The target is a DUF507 domain-containing protein from an unclassified member of the Bdellovibrionales, or possibly one domain of that protein. Its binding site is mostly helical, with a short strand and some loops.

Target sequence: MTIEVGERLVKAMKISKVQVERLVRNVFESLEGQSIVTYKAPKEKVIQRSIKAVTDNIDEERQIVFAAQKMVDDLEAQNPGAFDRHKMLQMVKKKIAEERKFIL

The starting minibinder has 76 residues, with two helices and a short strand facing the site: SRERERERERERELREIVRYFRRRKGQMVRQFFRVFTNNYGLSGAPRKFRGIRRLHRKIREVLQEQMLEVIREVLA

This is the structural model for those sequences.
Amino acid sequence: MTIEVGERLVKAMKISKVQVERLVRNVFESLEGQSIVTYKAPKEKVIQRSIKAVTDNIDEERQIVFAAQKMVDDLEAQNPGAFDRHKMLQMVKKKIAEERKFIL
Amino acid sequence: SRERERERERERELREIVRYFRRRKGQMVRQFFRVFTNNYGLSGAPRKFRGIRRLHRKIREVLQEQMLEVIREVLA
Repeated sequence: MTIEVGERLVKAMKISKVQVERLVRNVFESLEGQSIVTYKAPKEKVIQRSIKAVTDNIDEERQIVFAAQKMVDDLEAQNPGAFDRHKMLQMVKKKIAEERKFIL
Repeated sequence: SRERERERERERELREIVRYFRRRKGQMVRQFFRVFTNNYGLSGAPRKFRGIRRLHRKIREVLQEQMLEVIREVLA
């Protein structure tokens, strides 16, 4: 049960590049349709910069989660049953994110 | 009873996926807004406050709609 739930959540956190590009392009199309924005650079270049910014942010979050999981795994192996894993994971995640100046 | 337990498990999974995508939406809004305010090509620096709020709100609205689509794809 817990493993199955965790696997689907992990898959959801691995949003694909196709999904990211679709999201980004739809935002730009909507903004153009509302006449809210004026492009100062070629539209495709702005779109690619946006895709990269979103993708980099997702990748950094994944790295932080992975690092936190590894630290909690090590702590749990050294002190079996000593703490609430979920609570500890959230605390370590927040600490690592703060150190990297990443907003969770 | 087994069917009921699978239903509760799916409900818990859905709640966690929704929480994840709400956080992800907030991050994407922030990244889009950063691209805009850094003058990578959407509009020149300072716009009226009203225009900036409208941009932020529109980005949130579109991302909300698209995130629902992504959630359906993940759960399919």

All structures and binding effects here are a model's predictions, not measurements. Substitutions are always in the binder, and each mutant is built on and compared with the running best, initially the starting design.

## Positions 29 and 43

Problem: Threonine goes in place of Val29, which has no steady target contact, and glutamate in place of Ser43, whose backbone hydrogen-bonds to target Thr38. Does this mutant hold the target more tightly?

Solution: Seemingly not; its predicted grip loosens. The model cannot place it confidently, and neither substitution can be blamed alone.

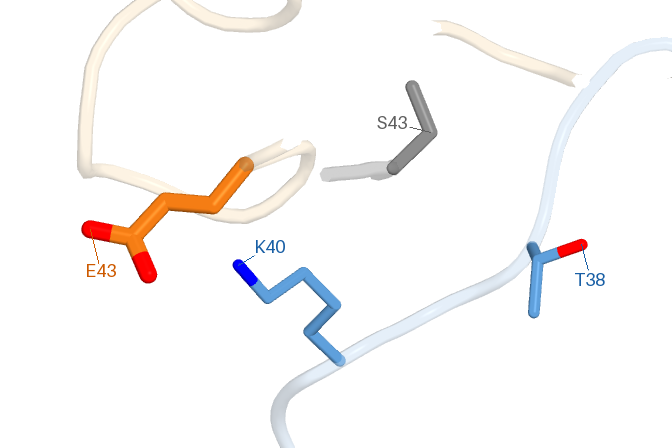
Glutamate in place of Ser43, overlaid on the earlier pose near target Thr38 and Lys40, with the old side chain gray, the new orange and target residues blue. The close-ups each come from a single predicted structure, whose polar contacts are dashed; the discussion ignores those that don't recur across predictions.

## Positions 17, 42 and 56

Problem: Leucine goes in place of Ile17, which grazes target Leu9; valine in place of Leu42, which rests on target Tyr39 and Val46; and arginine in place of His56, which lacks steady contact. Describe the change in predicted affinity.

Solution: Predicted affinity rises, and this becomes the running best. Leu17 meets target Met13, while Val42 and the binder's Phe36 meet target Val37. Arg56 makes no steady contact. Better nonpolar packing may explain the gain, though the credit cannot be divided.

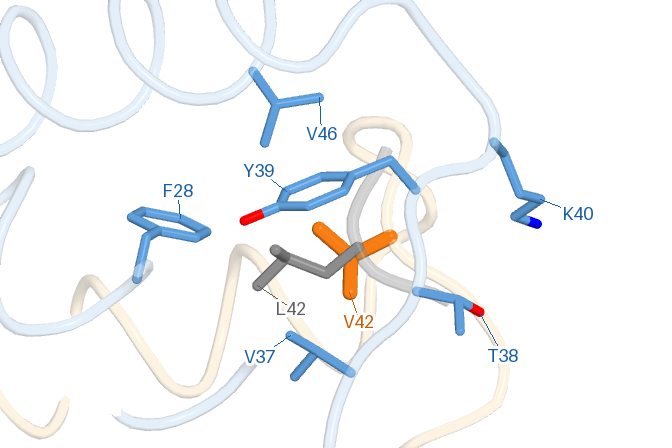
Valine in place of Leu42, with target Val37, Tyr39 and Val46.

## Position 35

Problem: Val35 lightly brushes target Phe28, Val46 and Ser50. In your opinion, does serine in place of Val35 push affinity up or down?

Solution: Sharply down, the model predicts, and no reliable pose emerges. A small polar group probably suits this largely greasy patch poorly, however light the original contact.

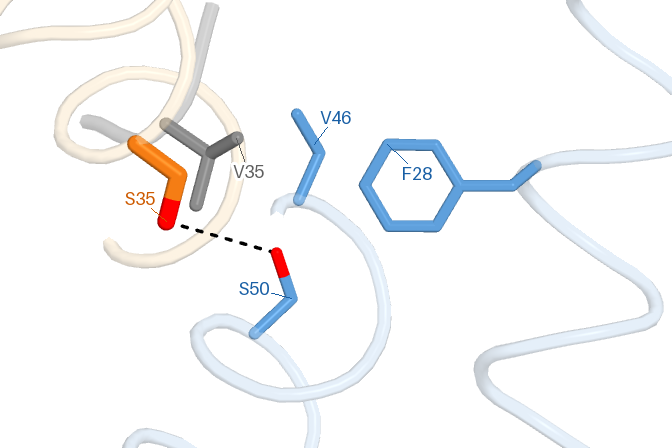
Serine in place of Val35, with target Phe28, Val46 and Ser50.

## Position 32

Problem: Phe32 lies against target Val24, Val27 and Phe28. Does isoleucine in place of Phe32 strengthen the binder's hold?

Solution: Yes, predicted binding strengthens, and the substitution is kept. Ile32 packs only against target Val27, but the binder's Gln31 gains target Val54 and Asn57, and its Leu55 gains target Leu31. Although some other contacts lapse, a smaller hydrophobic side chain may let the helix settle better.

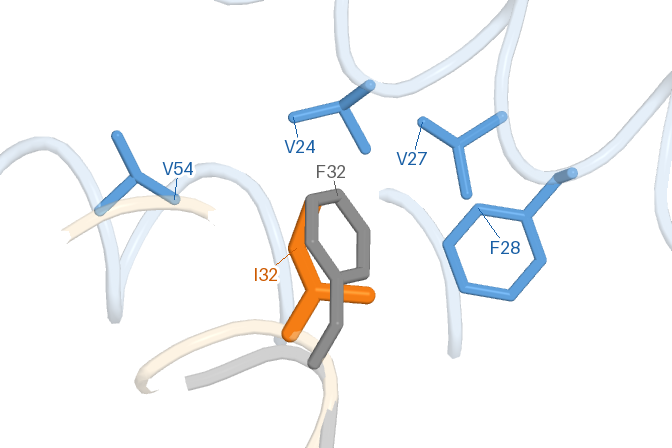
Isoleucine in place of Phe32, with target Val24, Val27 and Phe28.

## Positions 24, 27 and 43

Problem: Glutamine goes in place of Arg24, asparagine in place of Gln27, and glutamate in place of Ser43. Arg24 engages target Asn57, Ile58 and Glu61; Gln27 hydrogen-bonds to target Asn57 and Ile103; Ser43 now bonds to target Lys40. Is my colleague right that this mutant binds more poorly?

Solution: No, predicted binding is comparable, and the running best stands. Gln24 hydrogen-bonds to target Glu61 and Asn27 to target Asn57, perhaps offsetting the lost salt bridge between Arg24 and Glu61. Glu43 has no steady partner.

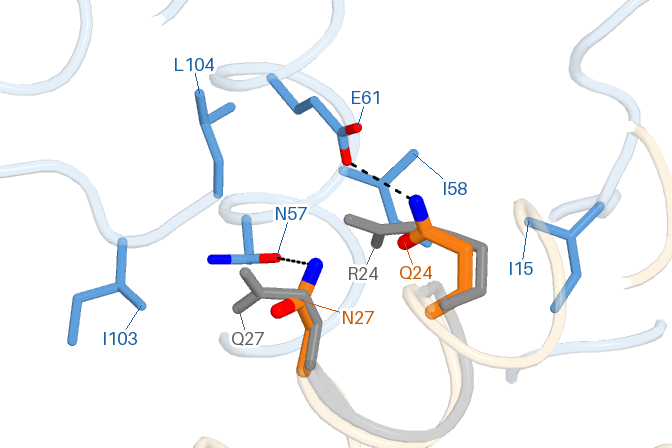
Glutamine in place of Arg24 and asparagine in place of Gln27, with target Asn57, Ile58, Glu61 and Ile103.

## Position 54

Problem: Arg54 only skims target Gln34 and Ile36. Does the mutant with phenylalanine in place of Arg54 hold on more tightly?

Solution: Seemingly not; its predicted grip stays similar, so arginine remains. The ring packs against target Ile36, but the binder's Leu55 loses target Leu31 and Ile36, so one contact may simply displace others.

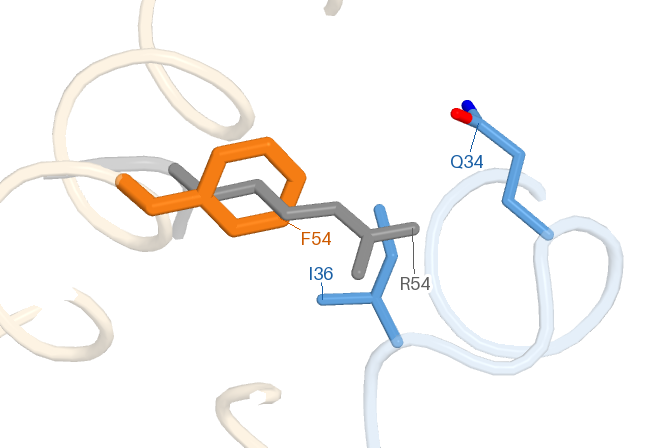
Phenylalanine in place of Arg54, with target Gln34 and Ile36.

## Positions 59, 63 and 66

Problem: Leucine goes in place of Ile59, asparagine in place of Leu63, and glutamate in place of Gln66. Together the originals cover target Leu23, Val27 and Leu31, and Gln66 hydrogen-bonds to target Asn26. How does predicted affinity change?

Solution: It falls steeply, and the pose becomes uncertain. Polar Asn63 facing a hydrophobic surface is a plausible cause, but it is not tested alone.

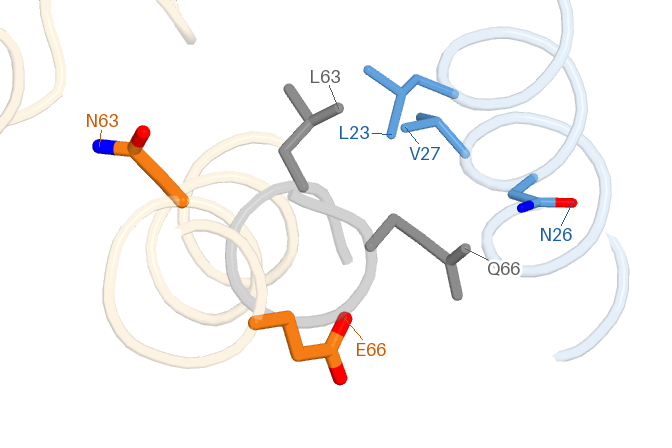
Glutamate in place of Gln66 and asparagine in place of Leu63, overlaid on the earlier pose near target Leu23, Asn26 and Val27.

## Positions 30 and 59

Problem: Phenylalanine goes in place of Arg30, which leans on target Ile103, and serine in place of Ile59, which covers target Val27 and Leu31. Would you expect affinity to go up or down?

Solution: Far down, by prediction, with no trustworthy pose. Serine probably leaves those nonpolar target residues poorly covered, though Phe30 may contribute.

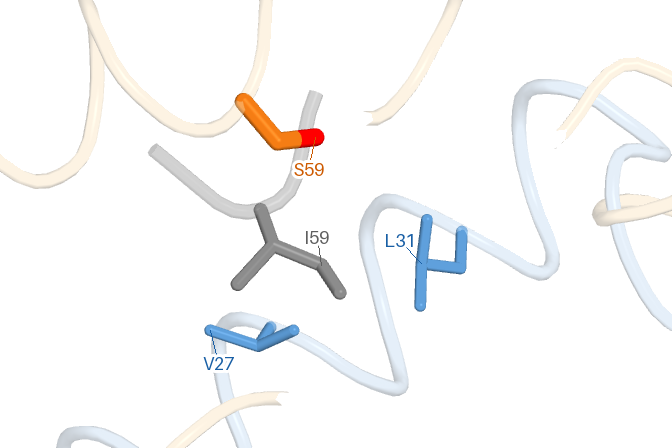
Serine in place of Ile59, overlaid on the earlier pose near target Val27 and Leu31.

## Positions 13 and 31

Problem: Glutamine goes in place of Glu13, which touches target Leu9, and glycine in place of Gln31, which lies across target Ala53, Val54 and Asn57. Does this strengthen the hold?

Solution: No, predicted binding gets much weaker. Gln13 shifts to target Val5, Gly31 hardly reaches its neighbours, and the binder's Arg24 loses its hydrogen bond to target Asn57. Glycine removes packing and tends to destabilize helices, making it the likelier culprit.

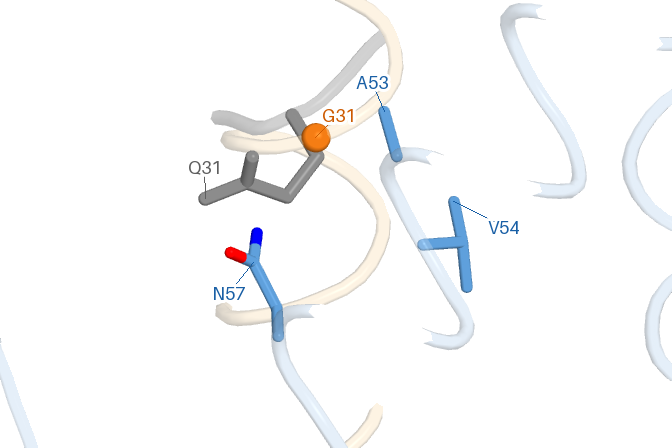
Glycine in place of Gln31, with target Ala53, Val54 and Asn57.

## Position 55

Problem: Leu55 sits against target Leu31 and Ile36. My colleague thinks isoleucine in place of Leu55 binds more poorly than the running best. Is that true?

Solution: No, it is predicted to bind more strongly and is carried forward. Ile55 keeps only target Ile36, but the binder's Ile32 gains target Val24 and Phe28, and its Asn39 gains target Val46. The different branching may improve the fit elsewhere.

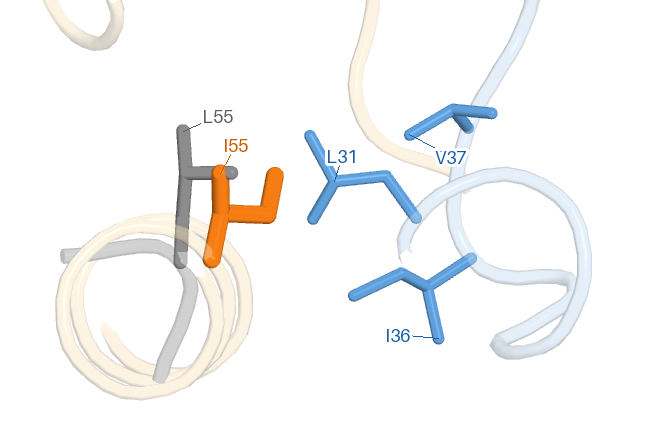
Isoleucine in place of Leu55, with target Leu31, Ile36 and Val37.

## Position 70

Problem: Val70 nestles among target Ile15, Gln19 and Leu23. Does the mutant with arginine in place of Val70 grip more tightly?

Solution: Seemingly not; its predicted grip loosens. Arg70 hydrogen-bonds to the backbone of target Lys11 and Ala12, while the binder's Tyr20 loses its bonds to the backbone of target Met13 and Ile15. The new bonds apparently fail to repay these losses and valine's packing.

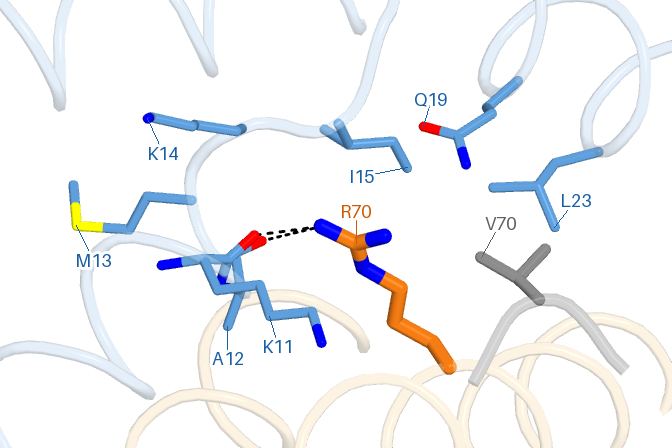
Arginine in place of Val70, with target Lys11, Ala12, Ile15, Gln19 and Leu23.

## Positions 21, 43 and 58

Problem: Asparagine goes in place of Phe21, valine in place of Ser43, and methionine in place of Lys58. Phe21 grazes target Met13 and Ile15, Ser43 grazes target Thr38, and Lys58 rests on target Leu31 and Gln34. Describe the predicted change in affinity.

Solution: Predicted affinity drops greatly. Met58 adds target Ser30, but Asn21 and Val43 lack steady contacts, and the binder's Tyr20 loses its bond to target Ile15. The contacts do not readily explain so large a drop.

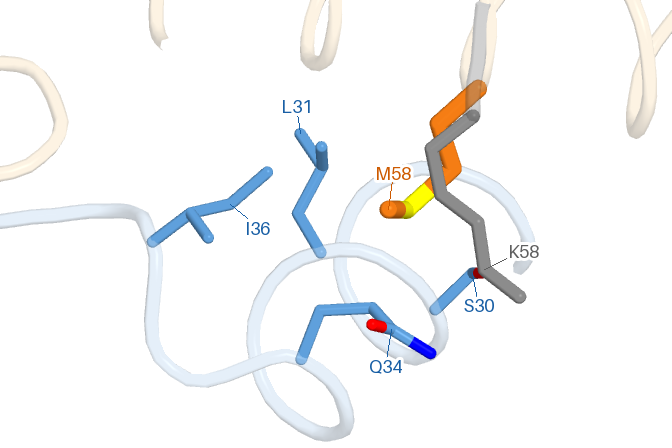
Methionine in place of Lys58, with target Ser30, Leu31 and Gln34.

## Position 26

Problem: Gly26 has no steady target contact. What is your view: does arginine in place of Gly26 move affinity up or down?

Solution: Neither direction, the prediction suggests, so glycine stays. Arg26 hydrogen-bonds to the backbone of target Leu104, but a bond at the chain's end, competing with water, may be worth little.

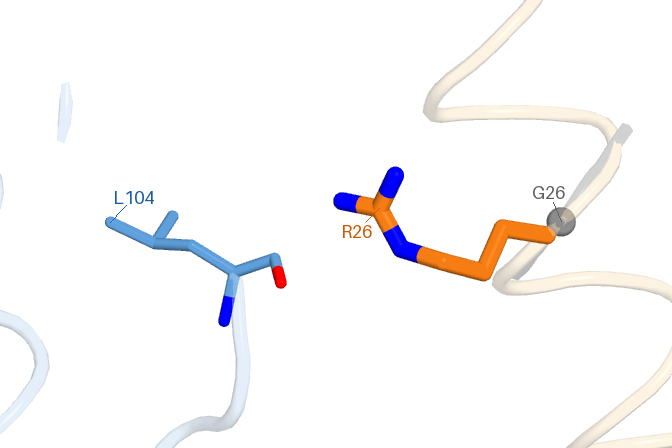
Arginine in place of Gly26, with target Leu104.

## Position 16

Problem: Glu16 makes only slight contact with target Met13. Does histidine in place of Glu16 strengthen binding?

Solution: No, predicted binding stays roughly where it was, and the running best is unchanged. His16 merely brushes target His86, suggesting a peripheral position.

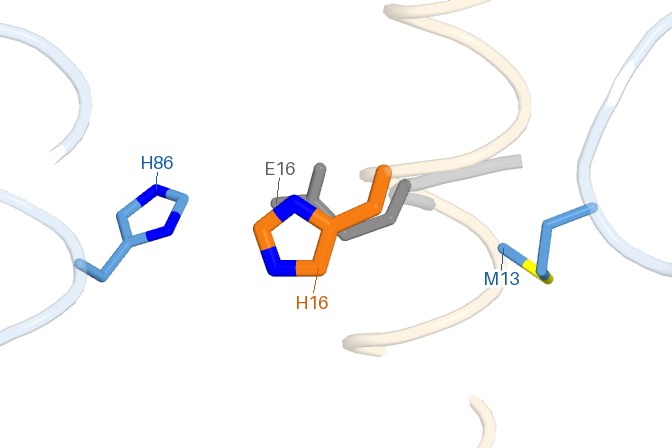
Histidine in place of Glu16, with target Met13 and His86.

## Positions 20 and 75

Problem: Glutamate goes in place of Tyr20, and phenylalanine in place of Leu75, which lacks steady contact. Tyr20 lies on target Met13 and Lys14 and hydrogen-bonds to the backbone of target Met13 and Ile15. Does this mutant bind more poorly, as my colleague thinks?

Solution: Yes, your colleague's view matches the prediction, by a wide margin. Phe75 reaches target Leu9, but Glu20 loses tyrosine's contacts and sits near negatively charged target Glu61. Lost anchoring and repulsion probably dominate, though the substitutions are not separated.

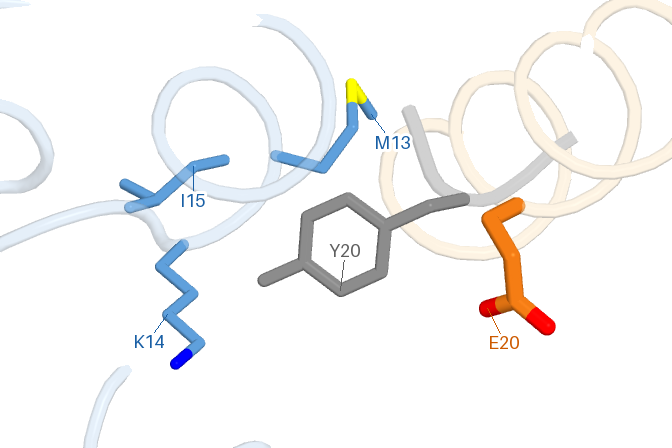
Glutamate in place of Tyr20, with target Met13, Lys14 and Ile15.

## Positions 27 and 44

Problem: Asparagine goes in place of Gln27, which hydrogen-bonds to target Asn57 and Ile103, and proline in place of Gly44, which has no steady contact. Does this mutant hold on more tightly?

Solution: Seemingly yes, by prediction, and it becomes the running best. Asn27 only grazes its former partners, and Pro44 skims target Ile36, Val37 and Thr38. These light contacts do not explain the gain. Proline may stiffen the binder's strand, but its effect is not isolated.

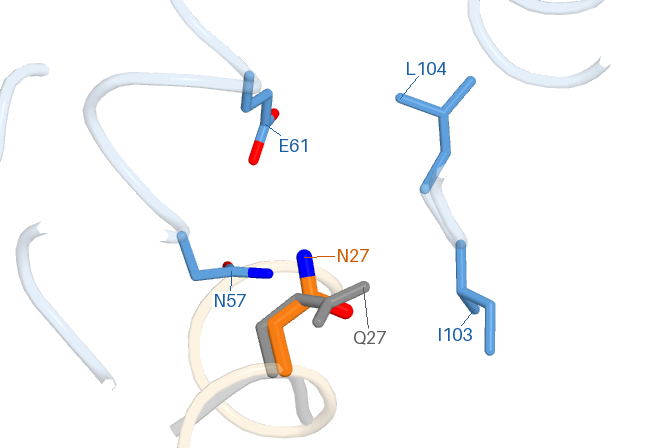
Asparagine in place of Gln27, with target Asn57, Glu61, Ile103 and Leu104.

## Position 66

Problem: Gln66 packs against target Leu23 and hydrogen-bonds to target Asn26. What happens to predicted affinity with aspartate in place of Gln66?

Solution: It holds steady, and glutamine is retained. Asp66 preserves both contacts, which probably explains the tolerance.

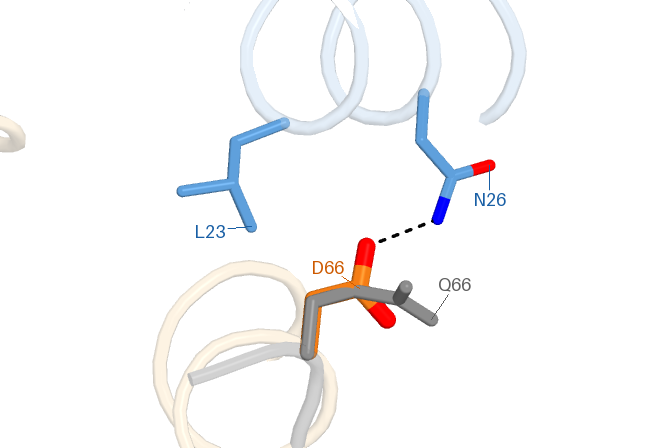
Aspartate in place of Gln66, with target Leu23 and Asn26.

## What the target wants

The best design overall carries Leu17, Asn27, Ile32, Val42, Pro44, Ile55 and Arg56. It is predicted to bind far better than the start, with a confidently modelled interface.

Final sequence: SRERERERERERELRELVRYFRRRKGNMVRQIFRVFTNNYGVSPAPRKFRGIRRIRRKIREVLQEQMLEVIREVLA

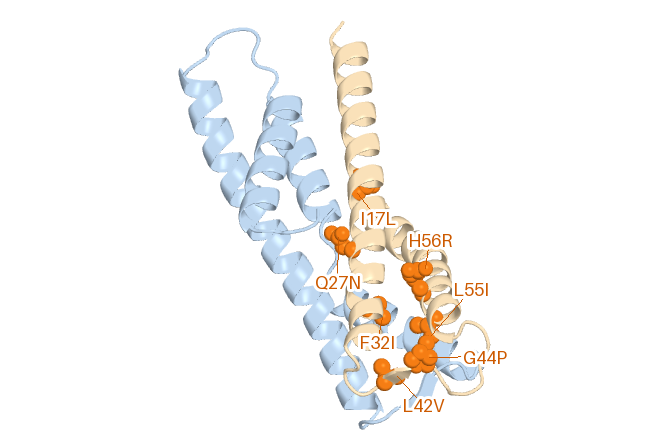
The final complex, with the target pale blue, the binder pale orange and side chains that differ from the start as orange spheres.

The predictions favor hydrophobic cover for target Leu23, Val27, Phe28, Leu31 and Ile36. On the binder, that means isoleucine at 32 and 55, valine at 35 and, judging from combined substitutions, nonpolar residues at 59 and 63. Shape seems to matter more than bulk.

Around this core, they favor keeping the binder's Val70 and, less certainly, Tyr20 against the target's backbone and Gln31 across its helix. The binder's strand pairs with target Thr38 and Lys40, and its Arg23 and Arg24 meet target Glu61, although Arg24 appears replaceable. Binder positions 16, 26, 54 and 66 tolerate the alternatives tried.

The predictions argue against small polar residues in the hydrophobic core, arginine at binder position 70, and probably glycine at 31 or a negative charge at 20.